Interviewer: How does the starting nanobody sit on its target, a sequence from Photobacterium lysyl-tRNA synthetase?

Target: MKLSQLKHWLKSSEGQIPKCVLTSYAGQSDYLMEIEYKHQLAPLKNEQDEMLYFQSIEQVKSLLRPLGITSVVLRIIDPYDEFSPDGQLSTCREDMIISL

Starting design: EVQLVESGGGLVQPGGSLRLSCAASGRTDSILVVGWFRQAPGQEREFVALIIWFNGKTDYSDSAKGRFTISRDNAKNTVYLQMNSLKPEDTGVYFCAAIVSGLRISTYWGQGTQVTVSS

Designer: Its CDR1 and CDR2 loops gather around target Tyr25, while the CDR3 backbone hydrogen-bonds to target Arg75. Loop and framework residues together cover target Pro79, Tyr80 and Phe83. Numbering is sequential along each chain. All structures and outcomes here are computed, not measured.

Interviewer: What does Ile52→Val/Phe54→Trp/Ile99→Arg do?

Designer: The modelled interface deteriorates. Val52 still touches target Tyr25, but Trp54 loses target Tyr25, Asp30 and a backbone hydrogen bond to Tyr53. Arg99 gives up target Pro79 and Glu82. Thinner packing probably contributes.

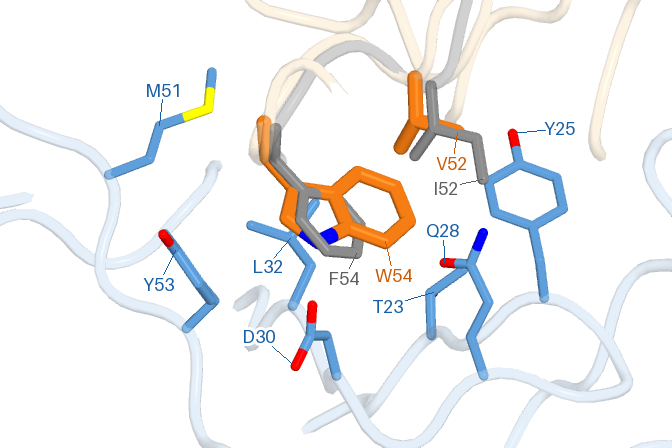
Phe54→Trp and Ile52→Val near target Tyr25 and Tyr53, with old side chains gray, new ones orange and target residues blue. Throughout, dashed lines are the polar contacts of just the one model drawn; the text goes by what most predictions agree on, which may be fewer bonds.

Interviewer: And Leu50→Asn/Ser101→Gln/Gly102→Pro?

Designer: That is predicted to be very damaging, leaving no reliable placement. Leu50 covered target Pro79 and Tyr80, Ser101 bonded to target Glu34, and the Gly102 backbone to target Arg75. Proline might distort that backbone, though no mutation is isolated.

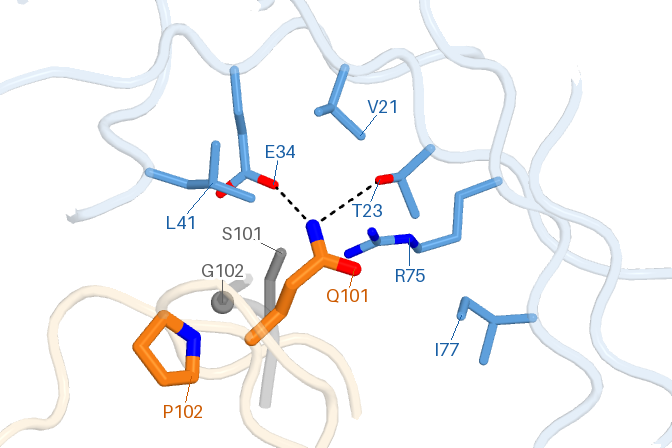
Ser101→Gln and Gly102→Pro near target Glu34 and Arg75.

Interviewer: What about Thr107→Ser?

Designer: It is predicted to be tolerated, without benefit, so it is not kept. The hydrogen bond moves from the backbone of target Glu82 to that of Ser84, and contact with target Phe83 goes.

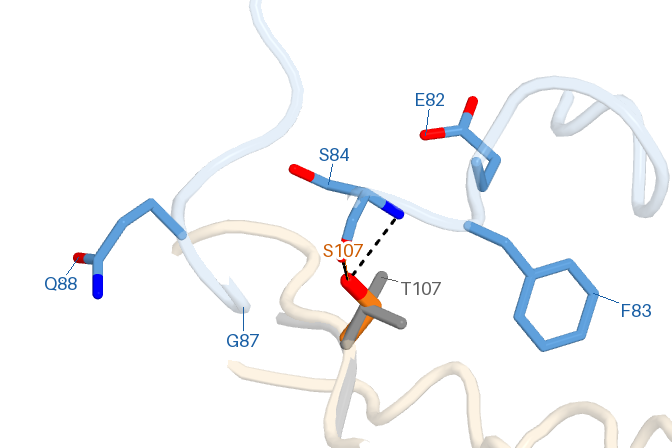
Thr107→Ser beside target Glu82, Phe83 and Ser84.

Interviewer: Asn55→Ser?

Designer: The modelled interface holds steady, and the starting design remains the current lead. Serine loses the hydrogen bond to target Asp30, suggesting that bond is dispensable here.

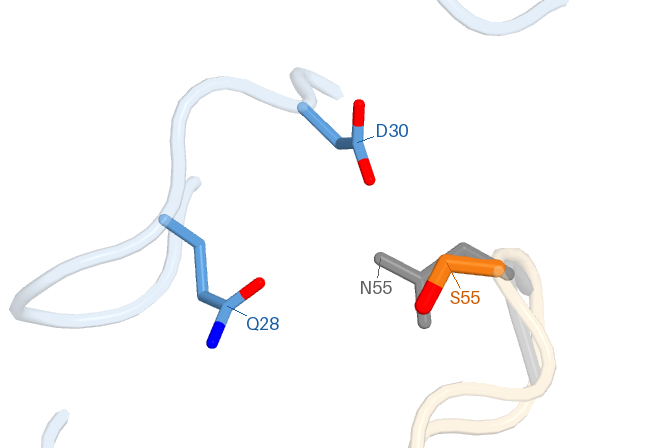
Asn55→Ser near target Gln28 and Asp30.

Interviewer: How does Gly102→Lys fare?

Designer: It is predicted to be harmful. The backbone bond to target Arg75 survives, while binder Leu32 loses target Thr23. These contacts don't clearly explain the decline.

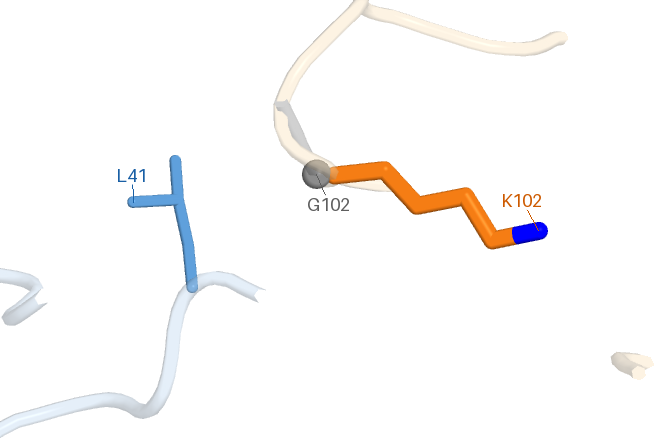
Gly102→Lys near target Leu41.

Interviewer: Take Ser101→Asp/Leu103→Asp/Thr107→Val.

Designer: The modelled interface deteriorates sharply, and its geometry becomes uncertain. Ser101 bonded to target Glu34 and Leu103 lay against target Glu36, His39 and Leu41, so the aspartates may meet repulsion. Valine also lacks the hydroxyl for bonding to target Glu82.

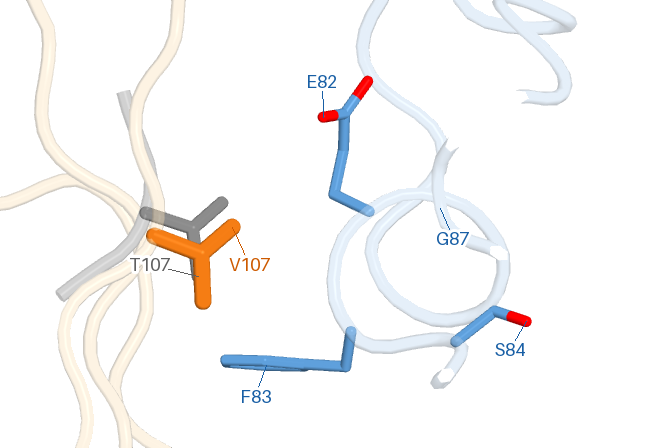
Thr107→Val beside target Glu82 and Phe83.

Interviewer: And Gly35→Ser/Phe54→Lys/Ser106→Asn?

Designer: This variant is predicted to be damaging, with no dependable arrangement. Gly35 and Ser106 had little target contact, so I suspect the loss of the Phe54 ring from target Tyr25, Leu32 and Tyr53.

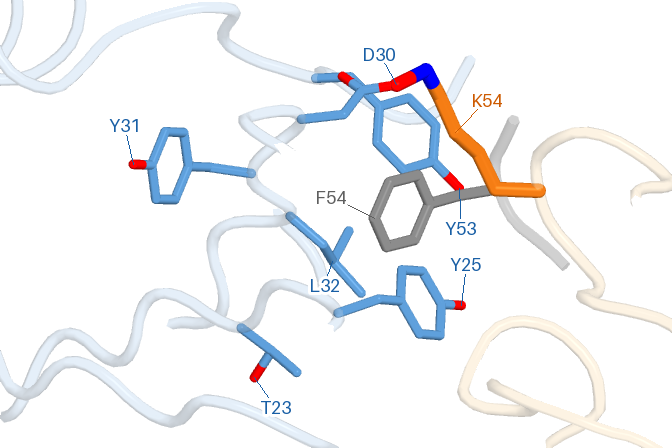
Phe54→Lys near target Tyr25, Leu32 and Tyr53.

Interviewer: What happens with Asn55→His/Gly102→Leu/Leu103→Arg?

Designer: The modelled interface deteriorates, and the new contacts are unclear. Asn55 bonded to target Asp30, and the other two positions held target Arg75 through their backbone. Bulkier residues, one positively charged, may fit poorly there.

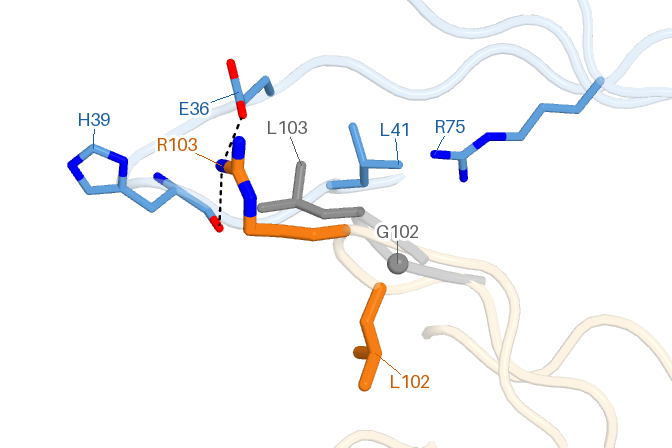
Leu103→Arg and Gly102→Leu near target Glu36, Leu41 and Arg75.

Interviewer: Arg27→Met/Leu32→Glu/Ser106→Phe?

Designer: Together they are predicted to be very harmful, and the nanobody finds no settled position. Of the three, only binder Leu32 had firm contacts, with target Thr23 and Tyr25. Glutamate might sacrifice that packing and repel nearby target Glu34.

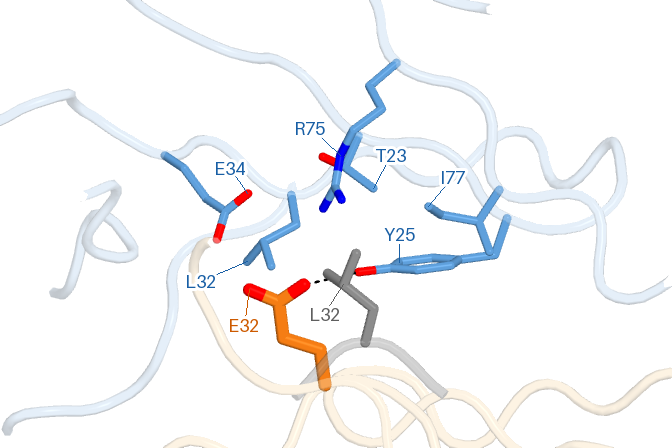
Binder Leu32→Glu near target Thr23, Tyr25 and Glu34.

Interviewer: How about Ser101→Phe/Gly102→Ser/Arg104→Lys?

Designer: The modelled interface deteriorates greatly, with no trustworthy structure. Phenylalanine cannot replace the serine's hydrogen bond to target Glu34. The other mutations could disturb contacts with target Arg75 and Ser90.

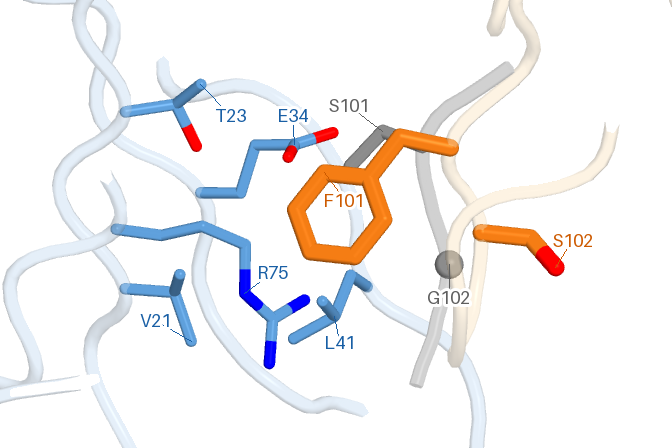
Ser101→Phe and Gly102→Ser near target Glu34 and Arg75.

Interviewer: And Val33→Leu/Ser101→His/Arg104→Ser?

Designer: It is predicted to be severely damaging, leaving the placement unresolved. Val33 sat among target Tyr25, Pro79 and Phe83, where leucine may crowd. Ser101 is replaced again, which suggests it matters, though it never changes alone.

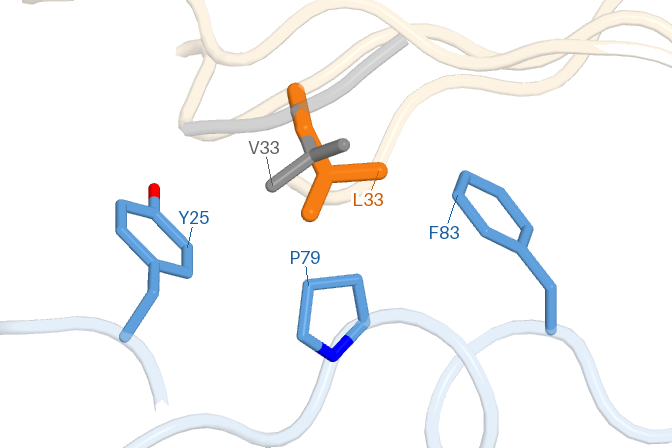
Val33→Leu among target Tyr25, Pro79 and Phe83.

Interviewer: What of Leu32→Arg/Val100→Ala/Leu103→Ile?

Designer: The modelled interface improves, making this the current lead. Arg32 forms a salt bridge with target Glu34 and rests against target Tyr25, Leu32 and Met51. Ile103 preserves the leucine's contacts, and position 100 still has no steady partner. The new charge pair plausibly helps, although binder Asp29 loses its own with target Lys45 and the mutations aren't separated.

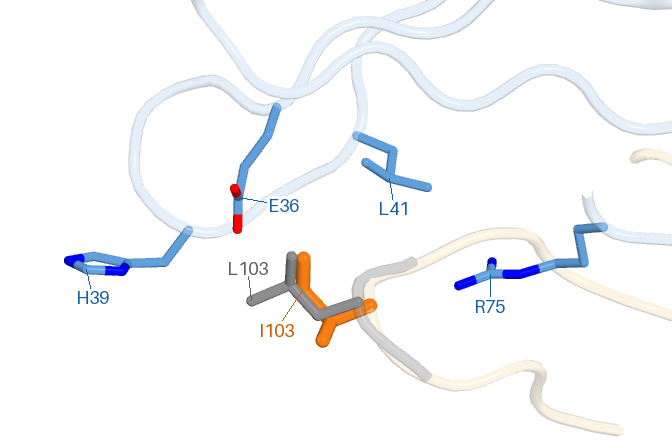
Leu103→Ile beside target Glu36, His39, Leu41 and Arg75.

Interviewer: On that lead, what does Gly35→Arg/Trp53→Phe/Thr107→Ser do?

Designer: It is predicted to be very harmful. Arg35 reaches the backbone of target Pro79 and Asp81, but the nanobody shifts, and Phe54 loses target Leu32 and Met51. Ser107 drops the bond to target Glu82, while position 53 has no lasting contact either way.

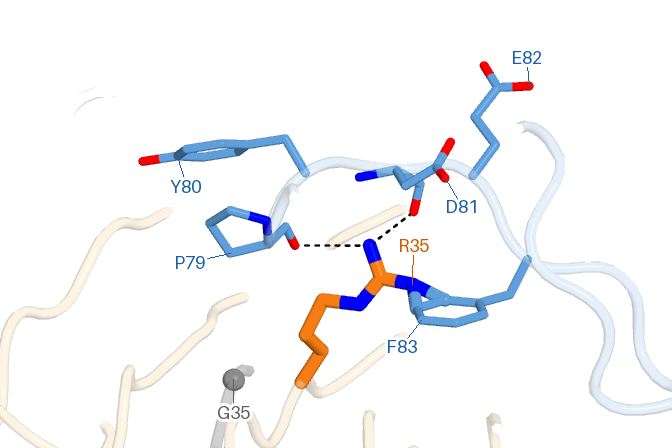
Gly35→Arg near target Pro79, Asp81 and Phe83.

Interviewer: And Gly35→Arg alone?

Designer: The modelled interface deteriorates, though less steeply. Where glycine only grazed target Phe83, arginine again bonds to target Pro79 and Asp81. The nanobody moves, Phe54 loses the same partners, and Phe37 leaves target Phe83. Fitting arginine in seems to cost more here than its bonds repay.

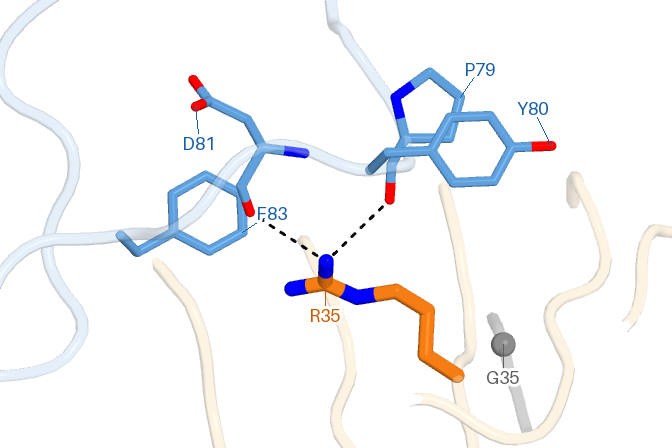
Gly35→Arg beside target Pro79, Tyr80 and Asp81.

Interviewer: Asp29→Ser/Asn55→Ser/Thr107→Ser?

Designer: That is predicted to be highly damaging. Position 29 had little contact to lose, but the hydrogen bonds to target Asp30 and Glu82 vanish, and Arg32 leaves target Tyr25. Mutations tolerated singly in the starting design need not be tolerated together in another.

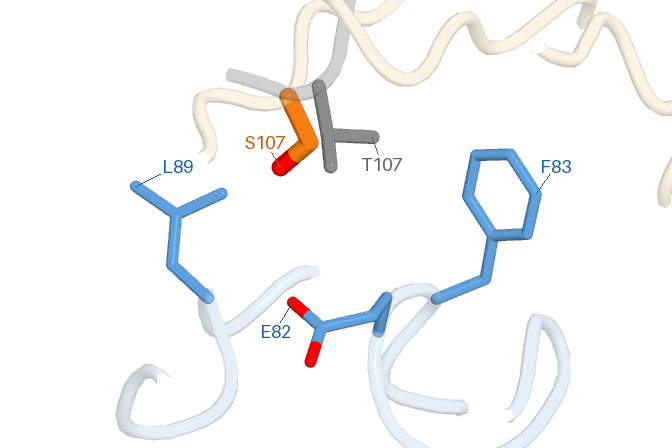
Thr107→Ser near target Glu82, Phe83 and Leu89.

Interviewer: What about Asn55→Asp/Asp59→Gly/Ala97→Ser?

Designer: The modelled interface deteriorates badly, with no clear docking position. Asp55 would put a negative charge beside target Asp30, a plausible cause. Asp59 only brushed target Tyr80, while Ala97 touched target Phe83.

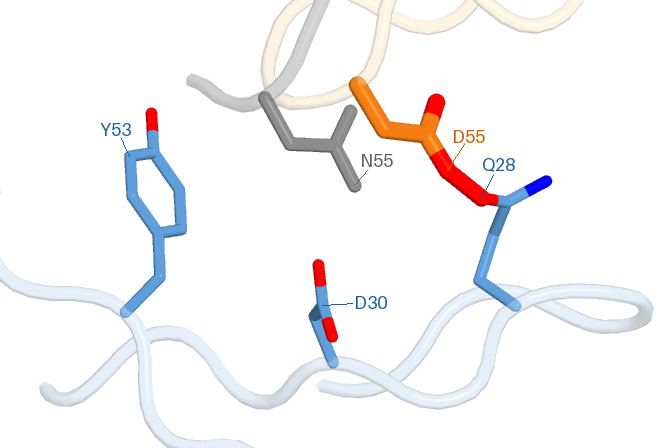
Asn55→Asp near target Gln28, Asp30 and Tyr53.

Interviewer: And Gly35→Arg/Ile105→Thr/Thr107→Ser?

Designer: This is predicted to be advantageous and becomes the current lead. Arg35 bonds to the backbone of target Pro79 and Asp81. Thr105 keeps target Ile77 but no longer packs against target Arg75 or Glu82, and framework Phe37 and Arg45 now meet that glutamate. Ser107 gains a backbone bond with target Gly87, while Arg32 loses some packing. The smaller residue at 105 may help accommodate Arg35, but that is an inference.

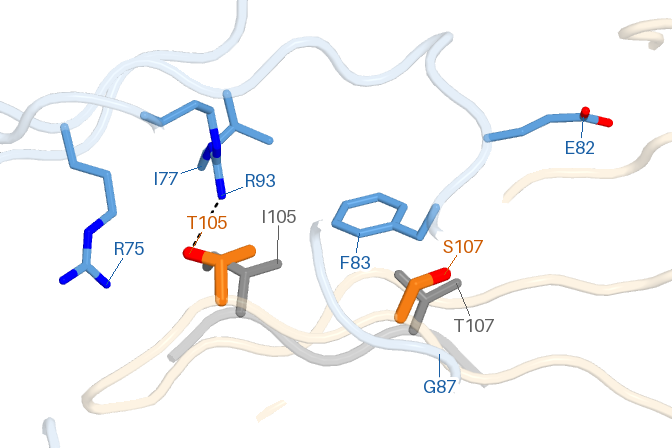
Ile105→Thr and Thr107→Ser near target Ile77, Glu82 and Gly87.

Interviewer: From there, what does Ala97→Gly do?

Designer: It is predicted to be helpful and is kept. Neither residue steadily touches the target in this setting. Arg35 gains packing against target Pro79 while Ser107 loses target Phe83, so the effect is probably indirect, perhaps through extra room.

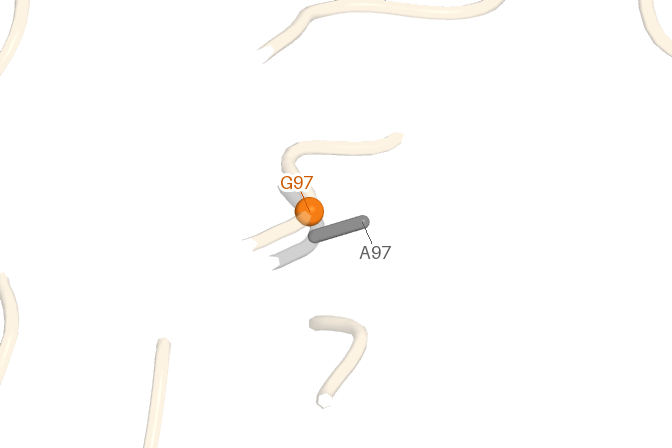
Ala97→Gly, with no target residue close enough to be drawn.

Interviewer: Which design is best overall?

Designer: The one carrying Leu32→Arg/Gly35→Arg/Ala97→Gly/Val100→Ala/Leu103→Ile/Ile105→Thr/Thr107→Ser. Its modelled interface improves greatly on the start and is confidently predicted.

Final design: EVQLVESGGGLVQPGGSLRLSCAASGRTDSIRVVRWFRQAPGQEREFVALIIWFNGKTDYSDSAKGRFTISRDNAKNTVYLQMNSLKPEDTGVYFCGAIASGIRTSSYWGQGTQVTVSS

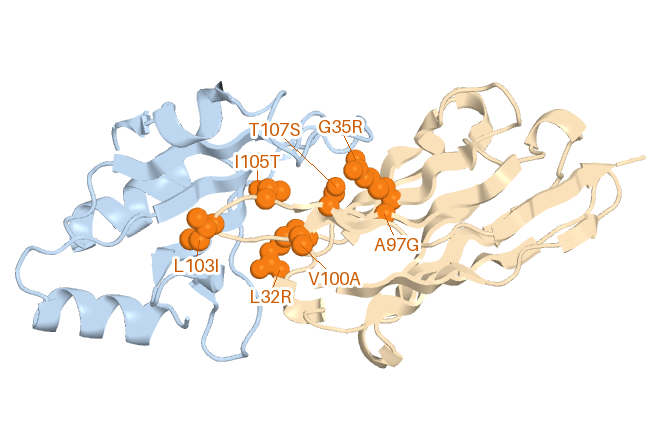
The whole final complex, with the target pale blue, the binder pale orange and side chains that differ from the start as orange spheres.

Interviewer: What does this target want from a binder?

Designer: The predictions favor positive or hydrogen-bonding partners for its acidic residues: binder Arg32 and Ser101 at target Glu34, and binder Lys57 and Asn55 at target Asp30. They also favor hydrophobic cover, with Val33, Ile52 and Phe54 on target Tyr25, Phe47 and Leu50 on target Tyr80, and Ile99 on target Ile77 and Pro79. In CDR3, glycine at 102 and an aliphatic residue at 103 suit the stretch whose backbone holds target Arg75.

Arg35 can reach the backbone of target Pro79 and Asp81, but is favored only in the variants that also carry Thr105 and Ser107, with Gly97 adding a further gain. The predictions argue against acidic residues at binder positions 32, 55, 101 and 103, bulk at 101 and 102, and replacing Phe54. Most of those warnings come from combined mutations, so the blame on any one position remains uncertain.